Student: The target is a Cro/Cl family transcriptional regulator from Bacillota, possibly just one domain of it: MLNHKMKIARMEKGYTQQQLAQKIGITRQTISLIEKGAYNPSLKLCMEICYELEKTLDQLFWIDKEGD

The starting antibody Fv is: VH: QVQLVQSGAEVKETGESLNISCKVSGNNFSDYVVSWVRQMPGNGLEWMGRIFLISFRANYRPSFQGHVTISADKSTSTAYLQWRSLKASDTAMYYCARTDLEAVLNPRLLNNSEIWGQGTMVTVSS VL: EIVMTQSPLTLPVTPGAPASISCRSSQSVVNDYGDDALDWYLQKPGQSPQLLIYLASKRYSGVPDRFSGSGSGTDFTLKISRVEAEDVGVYYCMQSIIFADFGQGTRLEIK

The two are predicted to dock like this:
């Protein structure tokens, strides 16, 4: 499942995937996989992304059960 | 054929504030991103920044950060470019452009996704 | 900020002749999808800019097939196979990975 909310928040901050990855201390490939919904990040990583993007967990990582 | 409608030409003095507008036509206001582009007299195009209408969050080219404010109002379906204090160097034509959010997220969808305004001429005299 | 450098800056062309405009970026314009985020715009006299080519080579709807784009990485080219009078204006390349940066423009003129 694509994580458009995370991609939007990253673009709003003016970050490429590489720039965000560097700030958090992970690879660009990991950011790409999270945004594509192909990697389920740990709660700690989700929080680090939220801090960097100035968003909350529900703003970036909430998944609606009924229709996405 | 279809164009976004921008507010009329402005003649202002250095130090005055200004708010120019761009009516965002379309079905769902939140489905769009609005960009602002400056063209100083006799010069090329400069991208200034954009606002994501889903979140009302804007980002700016660093040279414009702090000098202008990009905002929007959902109730009037209008995007704004605002100055608190104009400089003579702000004399320029200003265009807004609307792009589908889906096309911003995935440029493979850019076809038929972008509409420009007619431009607003701003003249700032000292 | 990515510096976009166009050449030539002025391009006089005989009607019916081909035209070629070069755009070079100071760094890669490859986006998250692996595509070249390089667009070409035309601004006809007195008009708003209009998108001609996106993702280096894809024609925007309504753009005649005499316009084509090519290139990858940092070097890109816009070609017009047979220039017509209606093609007069200023051509801009633009990168749009996160922010956008325009080239300085190429003014196409009919001789």
């Amino acid at each position: 499942m694509l994580n458009h909310k995370m991609k939007i928040a990253r673009m709003e901050k003016g970050y490429t995937q590489q720039q965000l990855a560097q700030k958090i201390g992970i690879t660009r490939q990991t950011i790409s996989l999270i945004e594509k919904g192909a990697y389920n990040p740990s709660l700690k990583l989700c929080m680090e992304i939220c801090y960097e993007l100035e968003k909350t967990l529900d703003q970036l990582f909430w998944i609606d059960k009924e229709g996405d | 054929q279809v164009q976004l409608v921008q507010s009329g030409a402005e003649v202002k003095e250095t130090g005055e504030s200004l708010n120019i507008s761009c009516k965002v036509s379309g079905n769902n206001f939140s489905d769009y991103v609005v960009s602002w582009v400056r063209q100083m007299p006799g010069n090329g195009l400069e991208w200034m920044g954009r606002i994501f209408l889903i979140s009302f969050r804007a980002n700016y080219r660093p040279s414009f950060q702090g000098h202008v404010t990009i905002s929007a109002d959902k109730s009037t379906s209008t995007a704004y470019l605002q100055w608190r204090s104009l400089k003579a160097s702000d004399t320029a034509m200003y265009y807004c452009a609307r792009t589908d959010l889906e096309a911003v997220l995935n440029p493979r969808l850019l076809n038929n996704s972008e509409i420009w305004g007619q431009g607003t001429m701003v003249t700032v005299s000292s | 900020e990515i510096v976009m450098t166009q050449s030539p800056l002025t391009l006089p062309v005989t009607p019916g002749a081909p035209a070629s405009i070069s755009c070079r970026s100071s760094q890669s314009v490859v986006n998250d999808y692996g595509d070249d985020a390089l667009d070409w715009y035309l601004q006809k006299p007195g008009q708003s800019p209009q998108l001609l080519i996106y993702l280096a080579s894809k024609r925007y709807s309504g753009v005649p097939d005499r316009f084509s784009g090519s290139g990858s990485g940092t070097d890109f080219t816009l070609k017009i196979s047979r220039v017509e009078a209606e093609d007069v204006g200023v051509y801009y390349c633009m990168q749009s990975i996160i922010f956008a940066d325009f080239g300085q423009g190429t003014r196409l003129e009919i001789k």

Tutor: All the structures and shifts in binding here are computed, not measured.

Student: Round one is H:p.Arg50Lys + H:p.Arg57His + L:p.Phe99Ile, numbering sequentially along the heavy (H:) and light (L:) chains and leaving target residues unprefixed. What do the original residues touch?

Tutor: In CDR-H2, H:Arg50 grazes Met11, and H:Arg57 rests on Glu12 near the like-charged Lys55. In CDR-L3, L:Phe99 lies against Gly14. Predicted affinity is essentially unchanged, so we keep the starting design. The lysine still grazes Met11, the histidine rests on Glu12 and hydrogen-bonds to its backbone, and the isoleucine makes no lasting contact. Gains and losses may cancel.

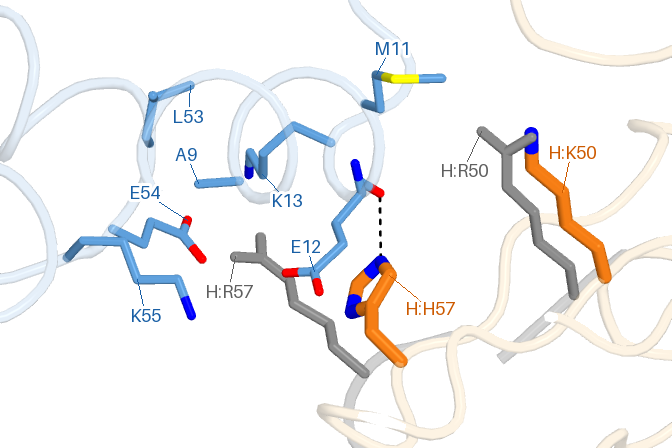
H:p.Arg57His and H:p.Arg50Lys near Met11, Glu12 and Lys55, with old side chains gray, new ones orange and target residues blue. These views use one predicted model apiece and draw its polar contacts as dashes; some don't hold up in repeat predictions, and the text doesn't count them.

Student: What about L:p.Asp32Gly?

Tutor: L:Asp32, in CDR-L1, forms salt bridges with Lys7 and Arg10 and touches Gln17, though it sits near the acidic Glu35. The variant is a poorer predicted binder and is dropped. It has no reliable modelled placement, but losing the carboxylate that pairs with those basic residues is a likely cause.

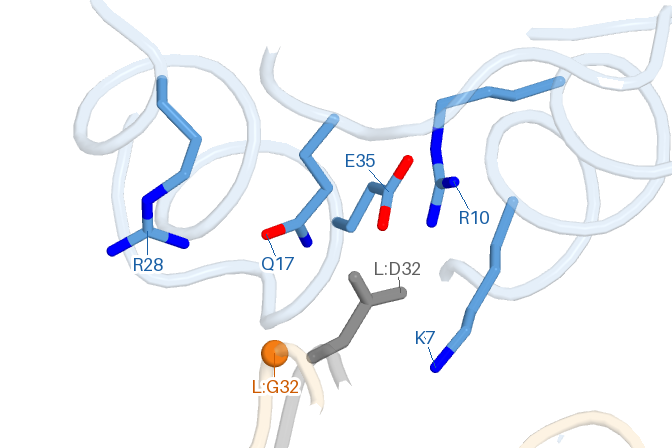
L:p.Asp32Gly with Lys7, Arg10, Gln17 and Glu35.

Student: And H:p.Ser55Trp?

Tutor: H:Ser55, in CDR-H2, hydrogen-bonds to Glu12. Predicted affinity rises, and this becomes the running best. The tryptophan spreads across Lys5, Ile8, Ala9, Glu12 and Lys55, while H:Ile54 gains contact with Ile8 and H:Asn59 stops packing against Glu12. Covering the helix's nonpolar surface with a broad ring probably outweighs the lost hydrogen bond.

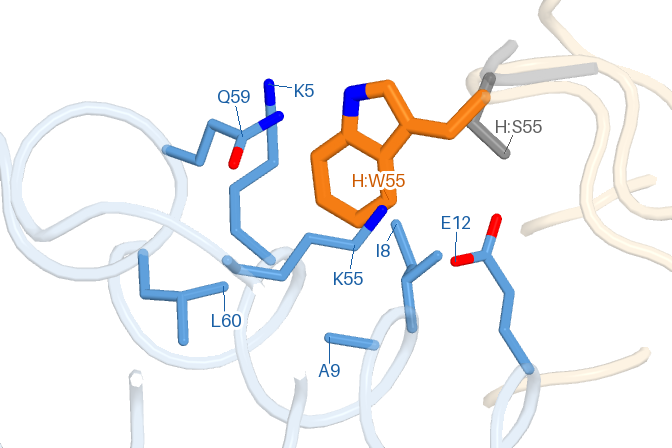
H:p.Ser55Trp with Lys5, Ile8, Ala9, Glu12 and Lys55.

Student: How does H:p.Ile54Val + L:p.Asp32Thr + L:p.Phe99Leu fare?

Tutor: H:Ile54 lies against Lys5 and Ile8, L:Asp32 pairs with Lys7 and Arg10, and L:Phe99 touches Gly14. Predicted affinity falls sharply, so the set is discarded. No trustworthy complex emerges. The missing charge is a suspect, given round two, but these changes cannot be separated.

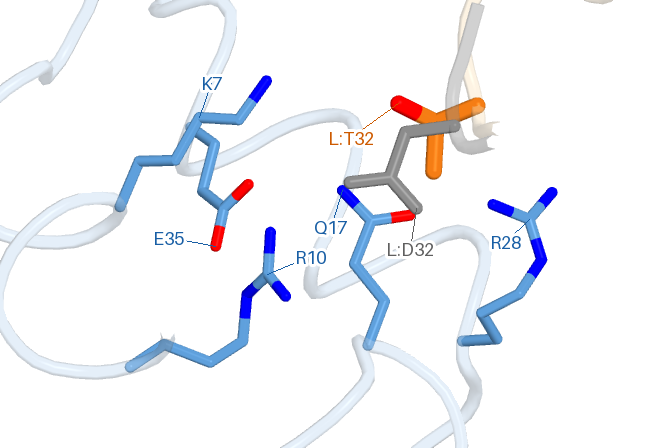
L:p.Asp32Thr with Lys7, Arg10 and Gln17.

Student: What does L:p.Asp32Asn do?

Tutor: It replaces the same partner of Lys7, Arg10 and Gln17. This is a poorer predicted binder than the running best, so aspartate stays. Asparagine still touches Gln17, and L:Tyr33 gains a hydrogen bond to Lys7, but the salt bridges vanish. Since the two side chains are shaped alike, charge seems to be what counts.

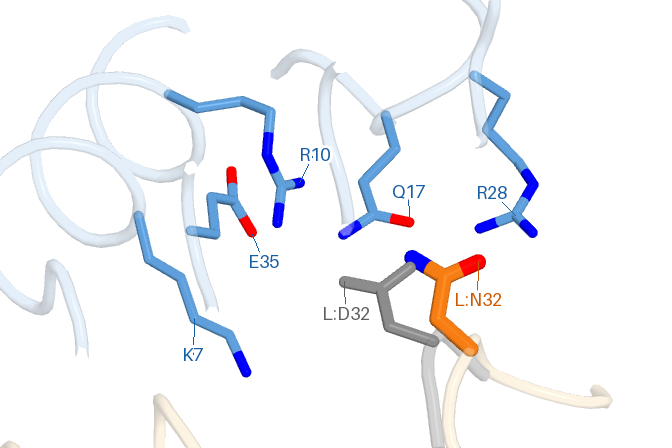
L:p.Asp32Asn with Lys7, Arg10 and Gln17.

Student: What happens with H:p.Arg57Tyr?

Tutor: In the running best, H:Arg57 rests on Glu12, hydrogen-bonds to the Leu53 backbone and forms a salt bridge with Glu54, still close to Lys55. Predicted affinity falls steeply, and the change is rejected. The binder's placement is uncertain, so I can only suggest that a large, rigid ring fits this polar spot badly.

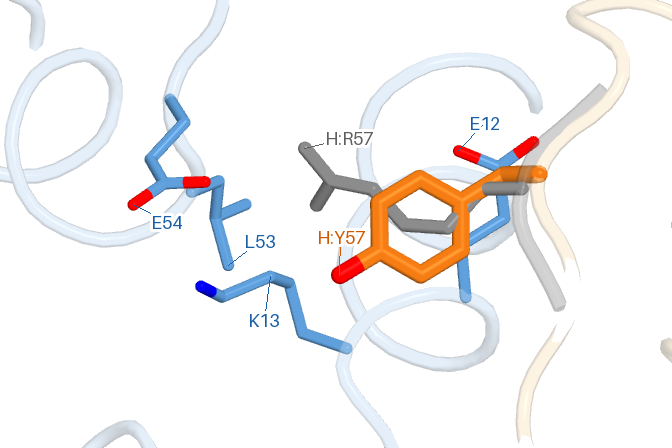
H:p.Arg57Tyr with Glu12, Leu53 and Glu54.

Student: Next is H:p.Trp55Arg + H:p.Thr99Ile + H:p.Leu105Ile.

Tutor: H:Trp55 covers the patch around Ile8. In CDR-H3, H:Thr99 has no lasting contact, while H:Leu105 packs against His4, Lys7 and Ile8 and hydrogen-bonds to Lys7 through its backbone. The result is a much poorer predicted binder, and we set it aside.

H:Arg55 pairs with Glu12 but brings positive charge near Lys55. H:Ile99 makes no steady contact, and H:Ile105 keeps the packing without the hydrogen bond. H:Ile54 also loses Ile8, and H:Arg57 its bond to Leu53. Losing the tryptophan's coverage is a plausible cause, though not an isolated one.

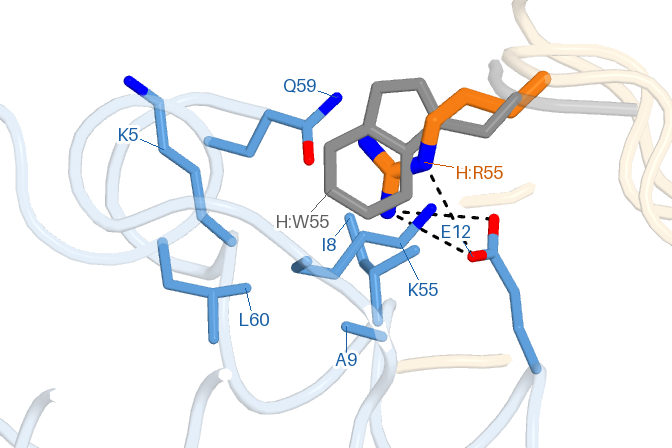
H:p.Trp55Arg with Lys5, Ile8, Ala9, Glu12 and Lys55.

Student: What about H:p.Phe52Val?

Tutor: H:Phe52, in CDR-H2, lies against Met11 and Glu12. Predicted affinity falls a long way, so phenylalanine remains. There is no dependable structure to inspect, but valine is probably too short to cover the same stretch of helix.

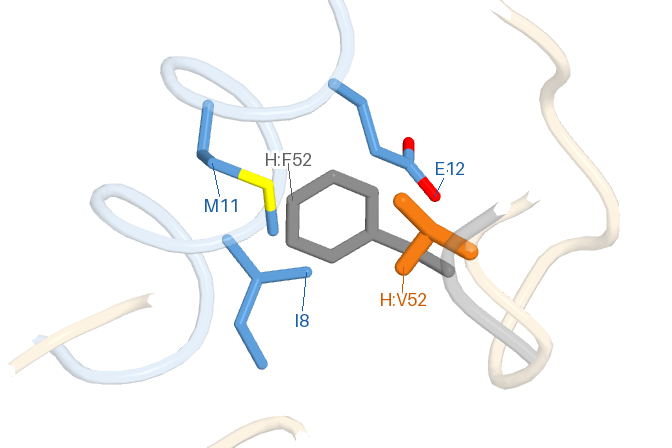
H:p.Phe52Val with Ile8, Met11 and Glu12.

Student: And H:p.Arg57Leu?

Tutor: Again the arginine's contacts with Glu12, Leu53 and Glu54 are at stake. This is a far poorer predicted binder and is not kept. Its position on the target is unresolved, but a branched, greasy side chain may sit badly among these charged residues.

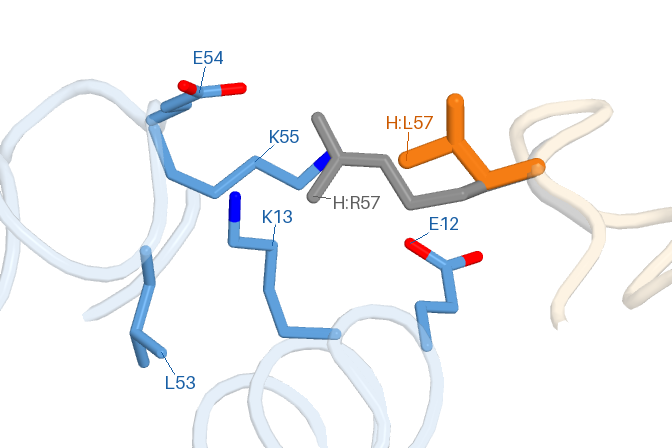
H:p.Arg57Leu with Glu12, Leu53, Glu54 and Lys55.

Student: How about H:p.Arg57Gly?

Tutor: That removes the side chain that reaches Glu12, Leu53 and Glu54 and lies near Lys55. Predicted affinity rises, giving a new running best. The glycine backbone hydrogen-bonds to Glu12, and H:Asn59 gains contact with Gly14. So the salt bridge is dispensable, and its loss alone cannot explain tyrosine or leucine. Glycine may let the loop settle closer while removing the repulsion from Lys55.

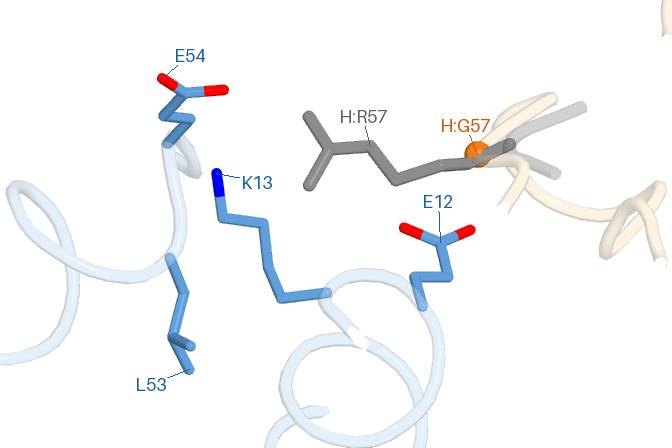
H:p.Arg57Gly with Glu12, Leu53 and Glu54.

Student: What does H:p.Leu105Ile do by itself?

Tutor: The leucine touches His4, Lys7 and Ile8, with its backbone bonded to Lys7. The variant is a better predicted binder and becomes the running best. Isoleucine keeps that packing and adds Met11, although the hydrogen bond is not seen here. Its different branching probably fits the helix more closely, which suggests that the other changes drive the loss in round seven.

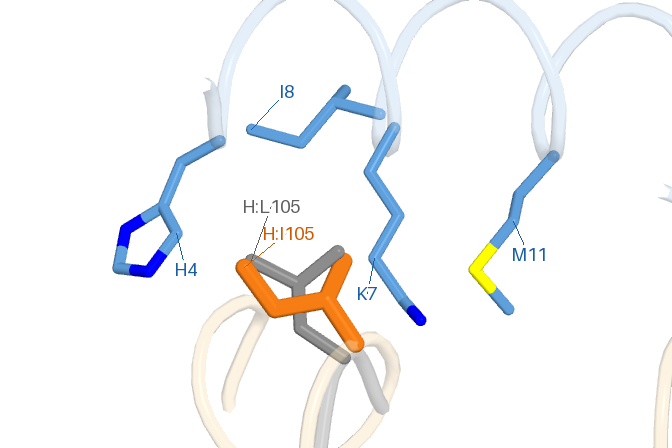
H:p.Leu105Ile with His4, Lys7, Ile8 and Met11.

Student: What about H:p.Gly57Phe + L:p.Tyr33Arg + L:p.Phe99Ala?

Tutor: H:Gly57 bonds to Glu12 through its backbone, L:Tyr33 in CDR-L1 brushes Lys7, and L:Phe99 touches Gly14. Predicted affinity falls heavily, and none is carried forward. With no credible complex, the cause is open: the ring at H:57 may crowd the target, the arginine may repel Lys7, and the alanine offers less surface.

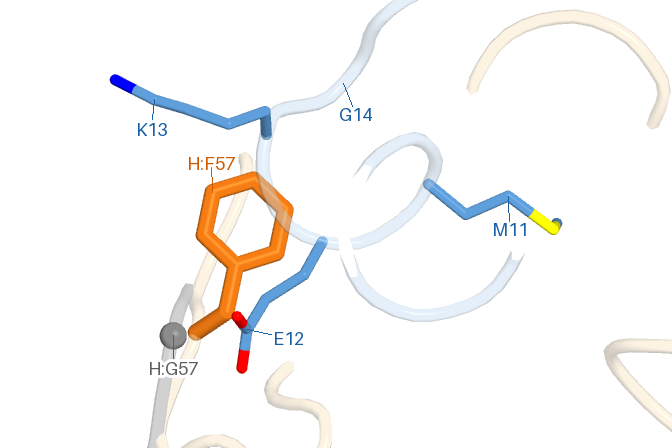
H:p.Gly57Phe, laid onto the earlier design's pose, with Met11, Glu12, Lys13 and Gly14.

Student: And H:p.Asn59Leu + H:p.Asp100Asn + L:p.Tyr33Asp?

Tutor: H:Asn59, in CDR-H2, hydrogen-bonds to the backbones of Met11 and Glu12 and touches Gly14. H:Asp100, in CDR-H3, has no steady contact, and L:Tyr33 only brushes Lys7. Together the changes make a better predicted binder, our new running best.

H:Leu59 keeps the Gly14 contact, while H:Arg50 takes over the backbone bonds and packs against Glu12. H:Asn100 stays out of contact. L:Asp33 now pairs with Lys7 in place of L:Asp32, which is no longer close to Glu35, and L:Ile98 loses Thr16. Giving Lys7 and Arg10 an aspartate each may help, but no single change can take the credit.

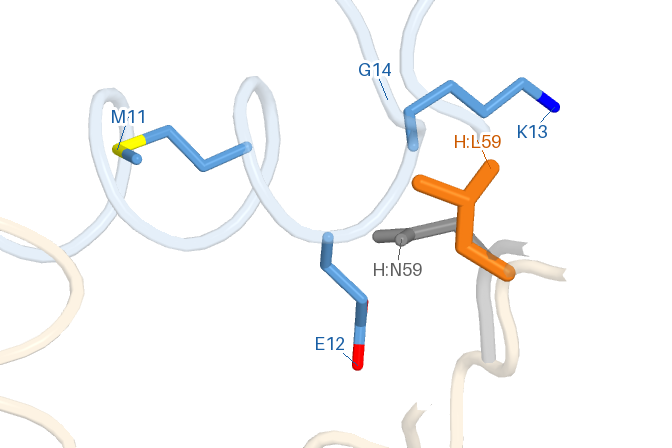
H:p.Asn59Leu with Met11, Glu12 and Gly14.

Student: What happens with H:p.Ile105Val?

Tutor: H:Ile105 touches His4, Lys7, Ile8 and Met11, and in this design its backbone bonds to Lys7. Predicted affinity holds about level, so isoleucine stays. Valine loses His4 but keeps the rest, suggesting that the His4 contact adds little.

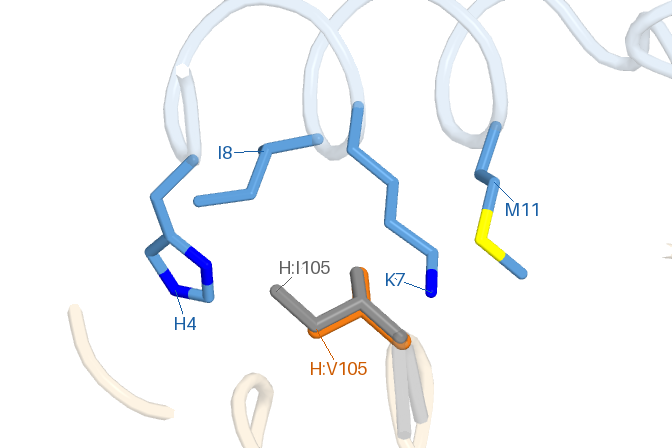
H:p.Ile105Val with His4, Lys7, Ile8 and Met11.

Student: And H:p.Leu101Trp?

Tutor: H:Leu101, in CDR-H3, rests against Ile8. Predicted affinity hardly moves, and the running best stands. The new tryptophan touches Ile8 and His4, and H:Trp55 reaches Gln59, but H:Arg50 loses its contacts with Glu12. These effects may offset each other.

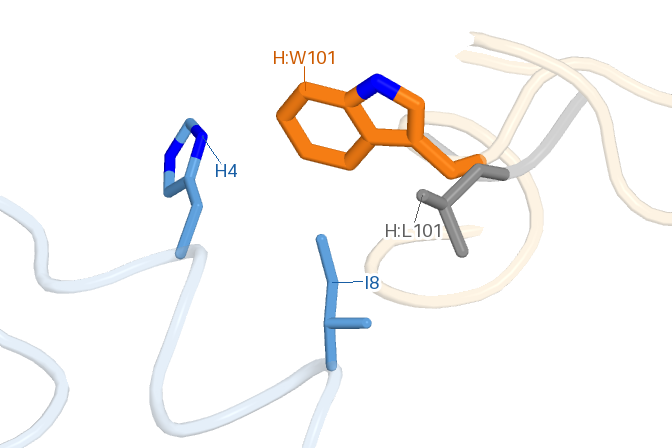
H:p.Leu101Trp with His4 and Ile8.

Student: Which design is best overall?

Tutor: The one from round thirteen, a far better predicted binder than the start, with a confidently modelled interface. It carries H:p.Ser55Trp + H:p.Arg57Gly + H:p.Asn59Leu + H:p.Asp100Asn + H:p.Leu105Ile + L:p.Tyr33Asp.

Its sequence is: VH: QVQLVQSGAEVKETGESLNISCKVSGNNFSDYVVSWVRQMPGNGLEWMGRIFLIWFGALYRPSFQGHVTISADKSTSTAYLQWRSLKASDTAMYYCARTNLEAVINPRLLNNSEIWGQGTMVTVSS VL: EIVMTQSPLTLPVTPGAPASISCRSSQSVVNDDGDDALDWYLQKPGQSPQLLIYLASKRYSGVPDRFSGSGSGTDFTLKISRVEAEDVGVYYCMQSIIFADFGQGTRLEIK

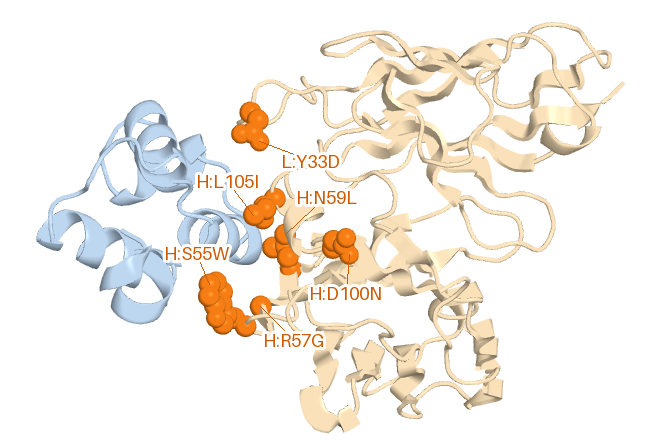
The whole final complex, with the target pale blue, the binder pale orange and the side chains that differ from the start as orange spheres.

Student: So what does this target want from a binder?

Tutor: The predictions favor nonpolar cover over the helix face around Ile8, Met11 and Glu12: tryptophan at H:55, phenylalanine at H:52, and isoleucine or valine at H:105. H:Leu101 adds to that cover, though more bulk there brings no clear gain. They favor glycine at H:57, whose backbone bonds to Glu12. Nearby, H:Arg50 holds the backbone of Met11 and Glu12, while H:Leu59 and L:Ile98 lie against the Gly14 loop.

They also favor negative charge in CDR-L1 facing Lys7 and Arg10, with the evidence firmer for L:Asp32 than for L:Asp33, which arrives alongside other changes. They argue against neutralizing L:32, shrinking H:52, giving up the ring at H:55, or putting a bulky hydrophobic side chain at H:57.